# Design review: a nanobody against a DjlA N-terminal domain protein

The starting design is a 119-residue nanobody modelled against a largely helical surface of a co-chaperone DjlA N-terminal domain-containing protein from the Bacteroidota/Chlorobiota group.

Target sequence: MSNELLNKAVSTCFAKIARVDGSIGKEEIDIMNSSDFLKKYKNGNIESIDTSNFFNKIQGEFGSVMKEKLDDEEKKEFIYELVSLIKADNKVHDHEFFLLGHIANSIGFSPTRVAEIINEKGLDSSKTTGWFSWLFG

Starting design: QVQLQESGGGLVQAGGSLRLSCAASGYGVRGLVMAWYRQAPGKEREFVAAINRSGSESYADSVKGRFTISRDNAKNTVYLQMNSLKPEDTAVYYCAAIPVTQDNMNFYWGQGTQVTVSS

Computed backbone of the complex, before any changes:
Amino acid sequence: MSNELLNKAVSTCFAKIARVDGSIGKEEIDIMNSSDFLKKYKNGNIESIDTSNFFNKIQGEFGSVMKEKLDDEEKKEFIYELVSLIKADNKVHDHEFFLLGHIANSIGFSPTRVAEIINEKGLDSSKTTGWFSWLFG
Amino acid sequence: QVQLQESGGGLVQAGGSLRLSCAASGYGVRGLVMAWYRQAPGKEREFVAAINRSGSESYADSVKGRFTISRDNAKNTVYLQMNSLKPEDTAVYYCAAIPVTQDNMNFYWGQGTQVTVSS
Repeated sequence: MSNELLNKAVSTCFAKIARVDGSIGKEEIDIMNSSDFLKKYKNGNIESIDTSNFFNKIQGEFGSVMKEKLDDEEKKEFIYELVSLIKADNKVHDHEFFLLGHIANSIGFSPTRVAEIINEKGLDSSKTTGWFSWLFG
Repeated sequence: QVQLQESGGGLVQAGGSLRLSCAASGYGVRGLVMAWYRQAPGKEREFVAAINRSGSESYADSVKGRFTISRDNAKNTVYLQMNSLKPEDTAVYYCAAIPVTQDNMNFYWGQGTQVTVSS
């Protein structure tokens, strides 16, 4: 039961991020299908996951189960994979970073911690730096 | 902790305008990222607009050029001016507050206000 809920929570976060404007692009599908991290938690076809109640779920049972069941390294990899998905085709929208921040907060990670993870993993940080500058304004 | 109350919704004809208000209490809006989201029946709650602490604005592509977010720190209120309204703008509109700190990025939601755009 708790493993099933964890898998659903993780998969739904990926689905929500990927659907930024209501559809999932081919680049995002390819990234998710090739993710070793997501394979550990994938529960069915990610394109069919219901994300309609995401904001309530992430503030509740999804956030709680991920915070409790993912260890620190798994949390870091989770955030890194979401950032990679956001940056997949250089069509980054500000509201994807709001979603990322909300997800990160649900597992106990601050915006500063997210920036550290991005830098550790060697992602191009120019747009991420702009997001933090905008957010803290 | 922060409490938000939206107002200004109603019924309007396509092409018309409405101004939504979000009054905050328990926290000054000057110290928050403030946002508007909307949710139509059977659809996901989606981003509309946000304004950061310095007044910089961000908009969803579907509302750019038609909607304007603004903040009045003296009245502790955030506004969404909605022009050139379309039937597809029909939704419950929610104000959100995000007290971004090094340790906290929770979303705090208002109760919502209904906007109905008739054709």

All structures, and all verdicts on whether binding improves, weakens or holds, come from computation rather than experiment. Numbering is sequential along each chain, not an antibody scheme.

The binder's Val33, Ala50, Asn52, Ser58 and Ile98 gather around the target's Phe98 and Trp134, while CDR3 extends to the target's Pro111, Leu135 and Phe136. From the framework, Tyr37, Arg45 and Trp109 meet target Phe55, and Glu44 forms a salt bridge with target Lys16. Each mutant is built on the incumbent, the best binder so far, and compared with it.

Mutant 1. Tryptophan goes in place of Phe107, a CDR3 residue that touches target Phe98 and His102 and hydrogen-bonds through its backbone to target Gln59. The mutation is predicted to be tolerated but is not kept. Both ring contacts survive without the hydrogen bond, suggesting that either aromatic fits.

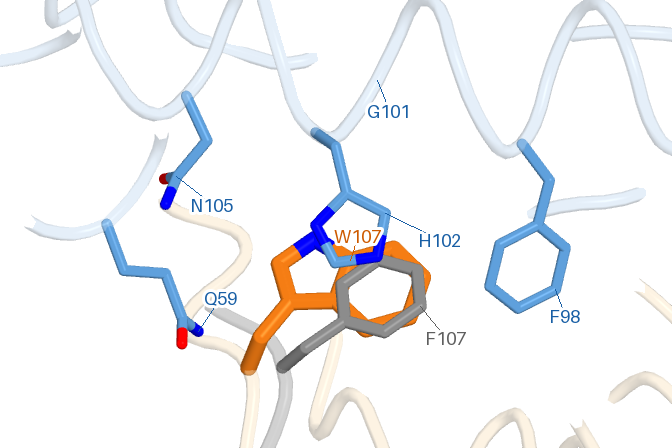
Tryptophan (orange) in place of Phe107 (gray), with target residues in blue, including Gln59, Phe98 and His102. Each close-up shows one of several predicted models, with close polar atoms joined by dashes; only those that persist from model to model count as bonds in the text.

Mutant 2. CDR2 takes tyrosine in place of Asn52, which lies against target Trp134 and hydrogen-bonds to its backbone. Predicted affinity falls sharply, and the incumbent stands. No reliable pose emerges; the ring may be too bulky for a site where a short amide reaches the backbone.

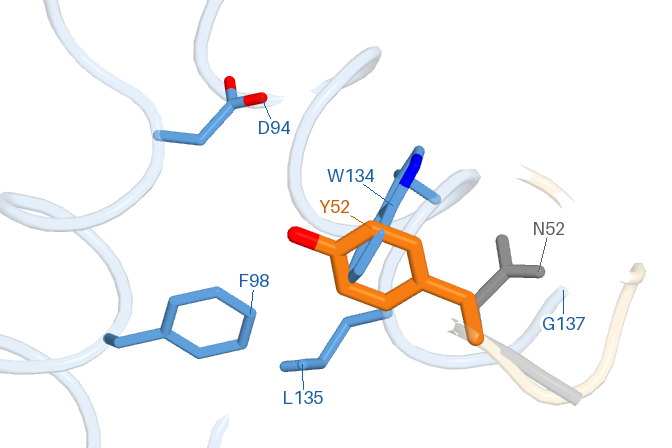
Tyrosine in place of Asn52, overlaid on the earlier pose near target Asp94, Phe98 and Trp134.

Mutant 3. Serine stands in place of Gln102 in CDR3, which only grazes target Ser110, Pro111, Thr112 and Phe136. Predicted affinity is about level, so glutamine stays. Serine's backbone hydrogen-bonds to target Thr112, and binder Met105 reaches target Trp131, without evident benefit.

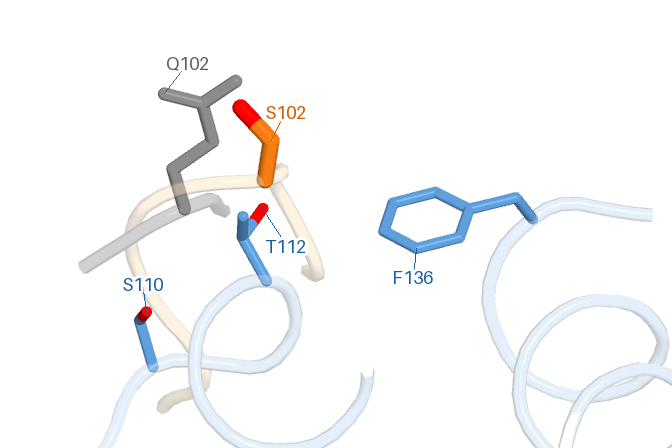
Serine in place of Gln102, with target Ser110, Thr112 and Phe136.

Mutant 4. This mutant has leucine in place of Ser58, a CDR2 residue that touches target Asp94 and Trp134 and hydrogen-bonds to the aspartate. It is predicted to be tolerated and is not adopted. Leucine keeps both contacts but loses the bond, perhaps offset by a new one from binder Arg53 to the backbone of target Phe136.

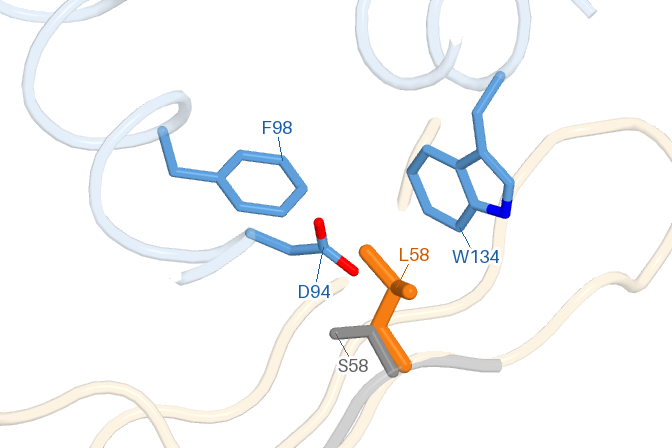
Leucine in place of Ser58, with target Asp94, Phe98 and Trp134.

Mutant 5. CDR3 receives tryptophan in place of Met105, which rests on target Gly101, Asn105, Pro111 and Leu135, its backbone hydrogen-bonded to that asparagine. The mutation is predicted to be advantageous, and this becomes the incumbent. Tryptophan keeps those neighbours, adds target Ala104 and Ser110, and trades the old hydrogen bond for one to the backbone of target Phe109. The broad indole probably covers the surface left open by small glycine and alanine residues, with its NH anchoring the ring.

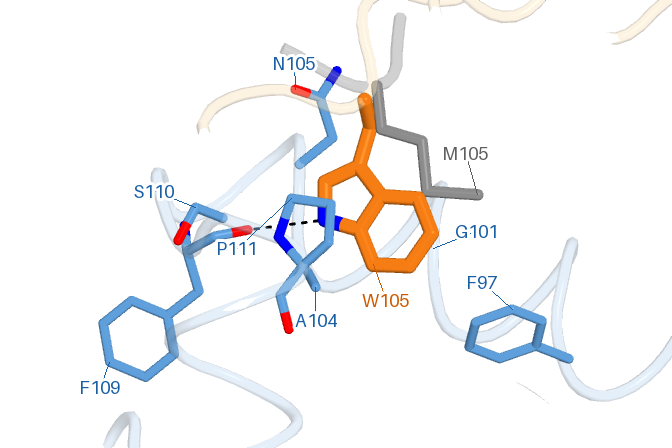
Tryptophan in place of Met105, with target Gly101, Ala104, Phe109 and Pro111.

Mutant 6. Glutamate goes in place of Asn52, still bonded to the backbone of target Trp134. This is predicted to be severely damaging and is discarded. The binder cannot be placed with confidence; plausibly, a longer, charged side chain with no hydrogen-bond donor cannot stand in for the amide.

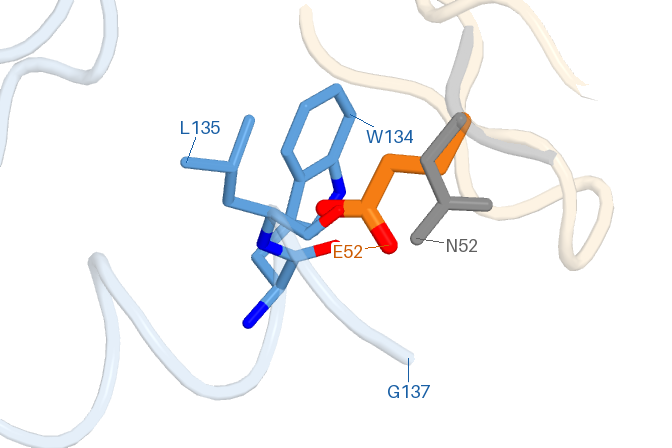
Glutamate in place of Asn52, overlaid on the earlier pose near target Trp134, Leu135 and Gly137.

Mutant 7. The binder carries asparagine in place of Trp105, whose ring spans target Gly101, Ala104, Pro111 and Leu135. Predicted affinity falls steeply, so tryptophan stays. The pose is too uncertain to read, but a small polar side chain would probably leave this patch uncovered.

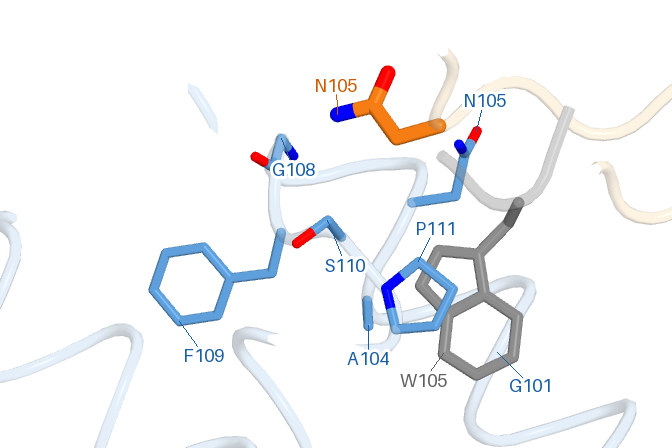
Asparagine in place of binder Trp105, with target Gly101, Ala104, Phe109 and Pro111.

Mutant 8. CDR1 has alanine in place of Val33, which touches target Phe98 and Trp134. The mutation is predicted to be damaging and is dropped. Alanine reaches only Trp134, target Phe98 exchanges binder Phe47 and Ala50 for Tyr37, Ala96 and Trp109, and binder Asn52 loses its hydrogen bond. Valine's bulk may help seat the surrounding interface.

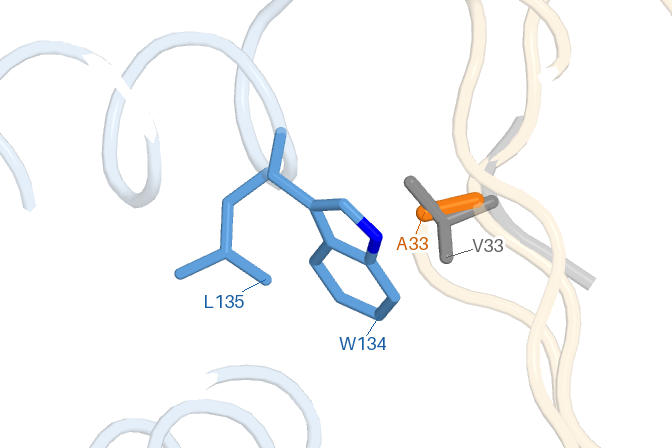
Alanine in place of Val33, with the old binder overlaid on the new pose near target Trp134 and Leu135.

Mutant 9. Arginine goes in place of Gln102, which in this incumbent touches target Phe136 and hydrogen-bonds through its backbone to target Thr112. Predicted affinity rises, and arginine is carried forward. The Thr112 bonds persist and the Phe136 contact goes; elsewhere, binder Glu44 meets target Ser52 but loses a salt bridge to target Arg19. These contacts do not explain the gain.

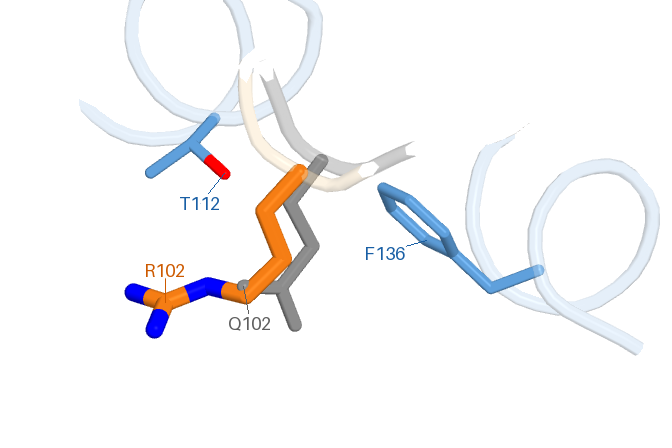
Arginine in place of Gln102, with target Thr112 and Phe136.

Mutant 10. Tyrosine stands in place of Trp105, whose patch now includes target Phe97 and Val114. Predicted affinity falls, leaving the incumbent unchanged. Tyrosine hydrogen-bonds to the target backbone at Phe98 instead of Phe109 and meets target His102 and Trp131, but gives up Phe97, Ala104, Ser110, Val114 and Leu135. Aromatic character alone seems insufficient without the indole's shape.

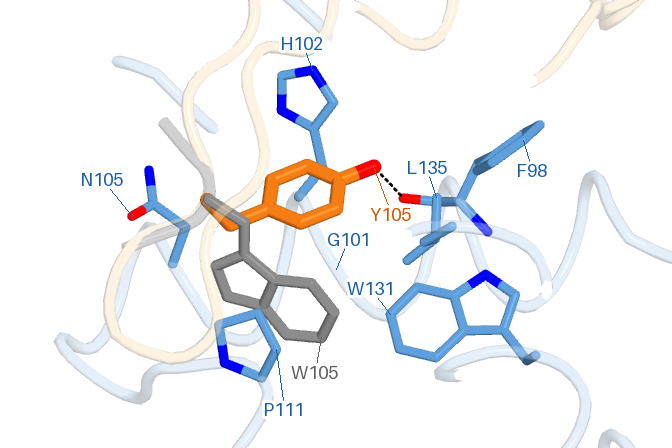
Tyrosine in place of Trp105, with target Phe98, Gly101, His102 and Trp131.

Mutant 11. Tyrosine in place of Asn52 is tried on the present incumbent, where the amide still bonds to the backbone of target Trp134. It is predicted to be strongly damaging and is rejected. Again no dependable pose results, suggesting that the CDR3 mutations do not relieve the constraint here.

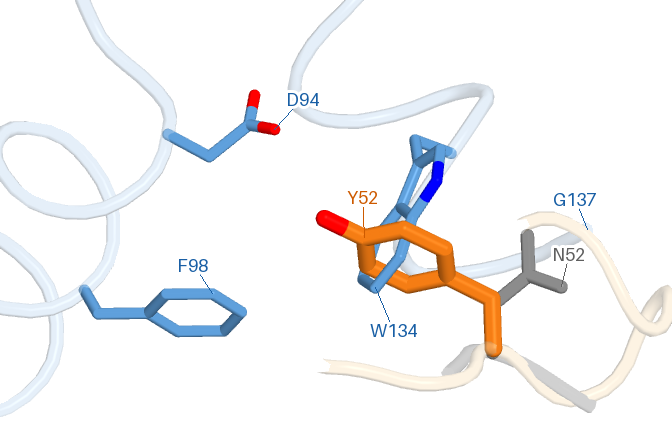
Tyrosine in place of Asn52, overlaid on the earlier pose beside target Phe98, Trp134 and Gly137.

Mutant 12. CDR2 takes proline in place of Glu57, which only brushes target Trp134. The mutation is predicted to be advantageous and joins the incumbent. Proline is equally peripheral, but the backbone of neighbouring binder Ser56 gains a hydrogen bond to Trp134. Proline may steady the loop, though removing a negative charge could also contribute.

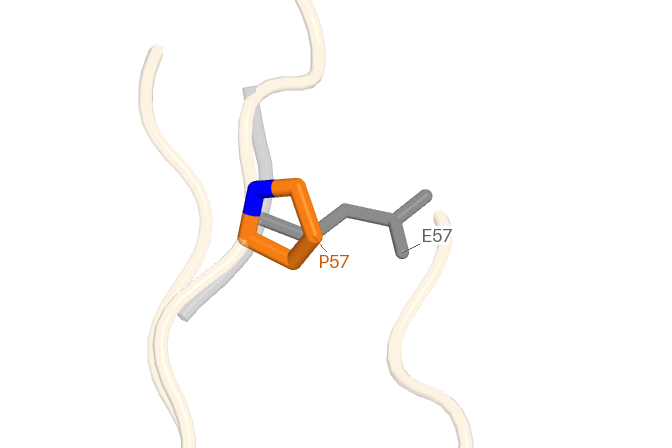
Proline in place of Glu57, with no target residue near enough to draw.

Mutant 13. Tyrosine goes in place of Asn106, a CDR3 residue in marginal contact with target Asn105. Predicted affinity hardly moves, and the mutation is left out. The ring adds no real contact, probably because it lies at the interface's edge, while binder Trp105 swaps target Phe97 for Trp131.

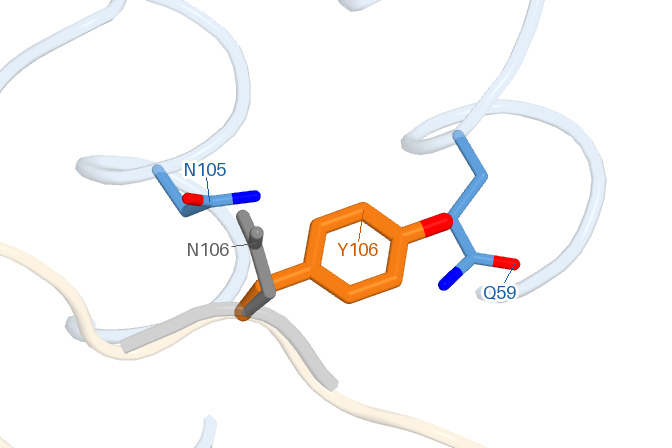
Tyrosine in place of Asn106, with target Gln59 and Asn105.

Mutant 14. This mutant has leucine in place of Trp105, which covers the patch around target Gly101 and bonds to the backbone of target Phe109. A large fall in predicted affinity rules it out. Leucine touches only target Gly101, Pro111 and Trp131, and binder Arg102 loses its backbone-to-backbone bond with target Thr112. A short, branched hydrophobe apparently lacks the reach.

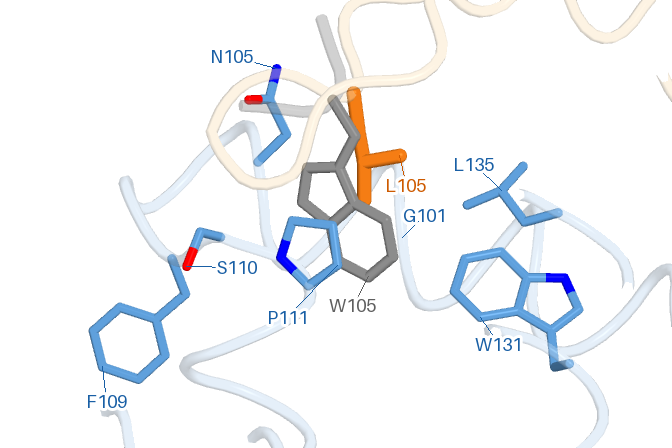
Leucine in place of Trp105, with target Gly101, Phe109, Pro111 and Trp131.

Mutant 15. Methionine in place of Trp105 returns the starting residue to that same patch. The reversion is predicted to be damaging, so tryptophan remains. Methionine touches target Phe98, Gly101, Trp131 and Leu135 and regains its backbone bond to target Asn105, but lacks the Phe109 bond. Its narrow, flexible chain likely fills the site less well.

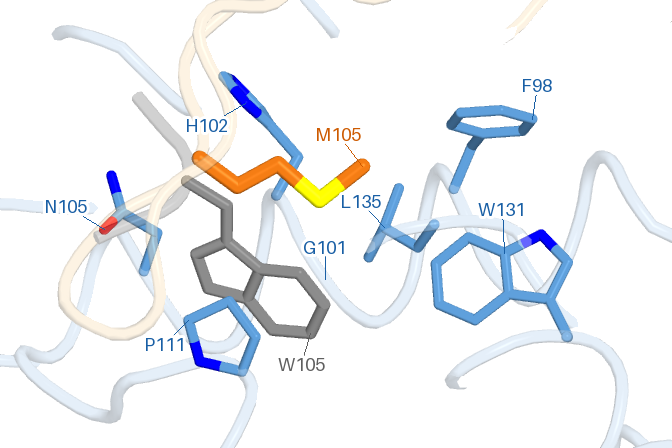
Methionine in place of Trp105, with target Phe98, Gly101, Trp131 and Leu135.

Mutant 16. CDR2 has glycine in place of Ser56, which hydrogen-bonds to target Trp134 through both backbone and side chain. The change is predicted to be tolerated, though serine is retained. The backbone bond survives and binder Arg102 picks up target Phe136, so the hydroxyl appears dispensable.

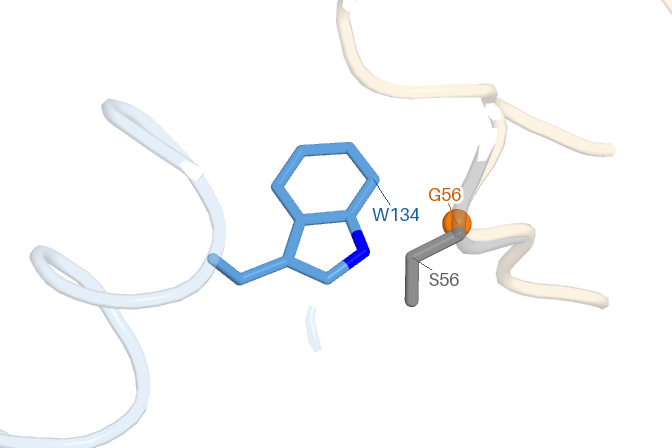
Glycine in place of Ser56, with target Trp134.

Mutant 17. Methionine goes in place of Val100, a CDR3 residue lying against target Leu135 and Phe136. Predicted affinity falls, and valine stays. Methionine keeps both contacts, but binder Ala50 loses target Trp134 and binder Trp105 trades target Phe97 for Trp131. The longer chain may shift the fit, at a cost that a restored salt bridge from binder Glu44 to target Arg19 does not offset.

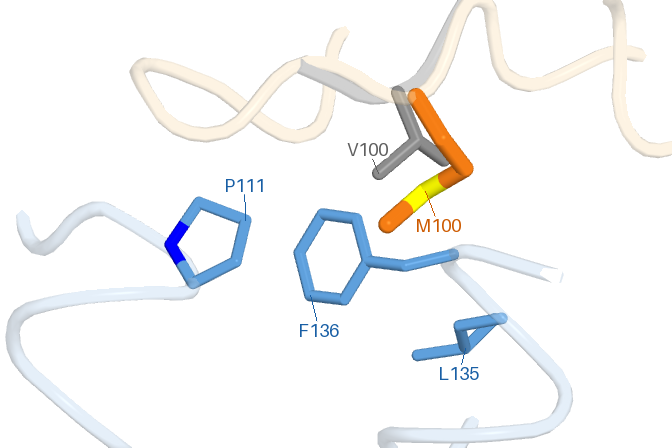
Methionine in place of Val100, with target Pro111, Leu135 and Phe136.

The best of the series is mutant 12, with proline in place of Glu57, arginine in place of Gln102 and tryptophan in place of Met105. Its predicted binding is far better than the start's, and its interface is modelled with moderate confidence.

Final design: QVQLQESGGGLVQAGGSLRLSCAASGYGVRGLVMAWYRQAPGKEREFVAAINRSGSPSYADSVKGRFTISRDNAKNTVYLQMNSLKPEDTAVYYCAAIPVTRDNWNFYWGQGTQVTVSS

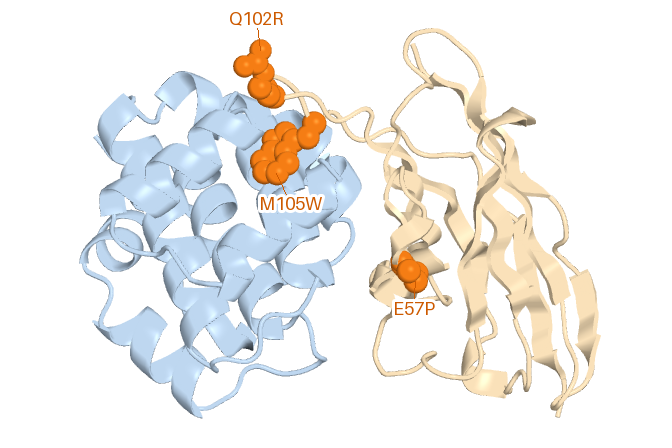
The final complex, with the target pale blue, the binder pale orange and side chains that differ from the start as orange spheres.

Against this target, the predictions favor tryptophan at binder position 105, spread over target Gly101, Ala104, Pro111 and Leu135 and bonded to the backbone of target Phe109. Methionine and tyrosine do worse there, and leucine and asparagine far worse. Beside target Trp134 they favor a short amide at binder position 52, where tyrosine and glutamate are best avoided. Compact valines are preferred over the smaller alanine at 33 and the longer methionine at 100.

Proline at 57 and arginine at 102 are also favored, although neither side chain adds a direct contact. Binder positions 56, 58, 106 and 107 accept the single alternative tried at each, without gain. The framework contacts with target Phe55 and Lys16 appear in both the starting and final models, but no mutant tests their importance.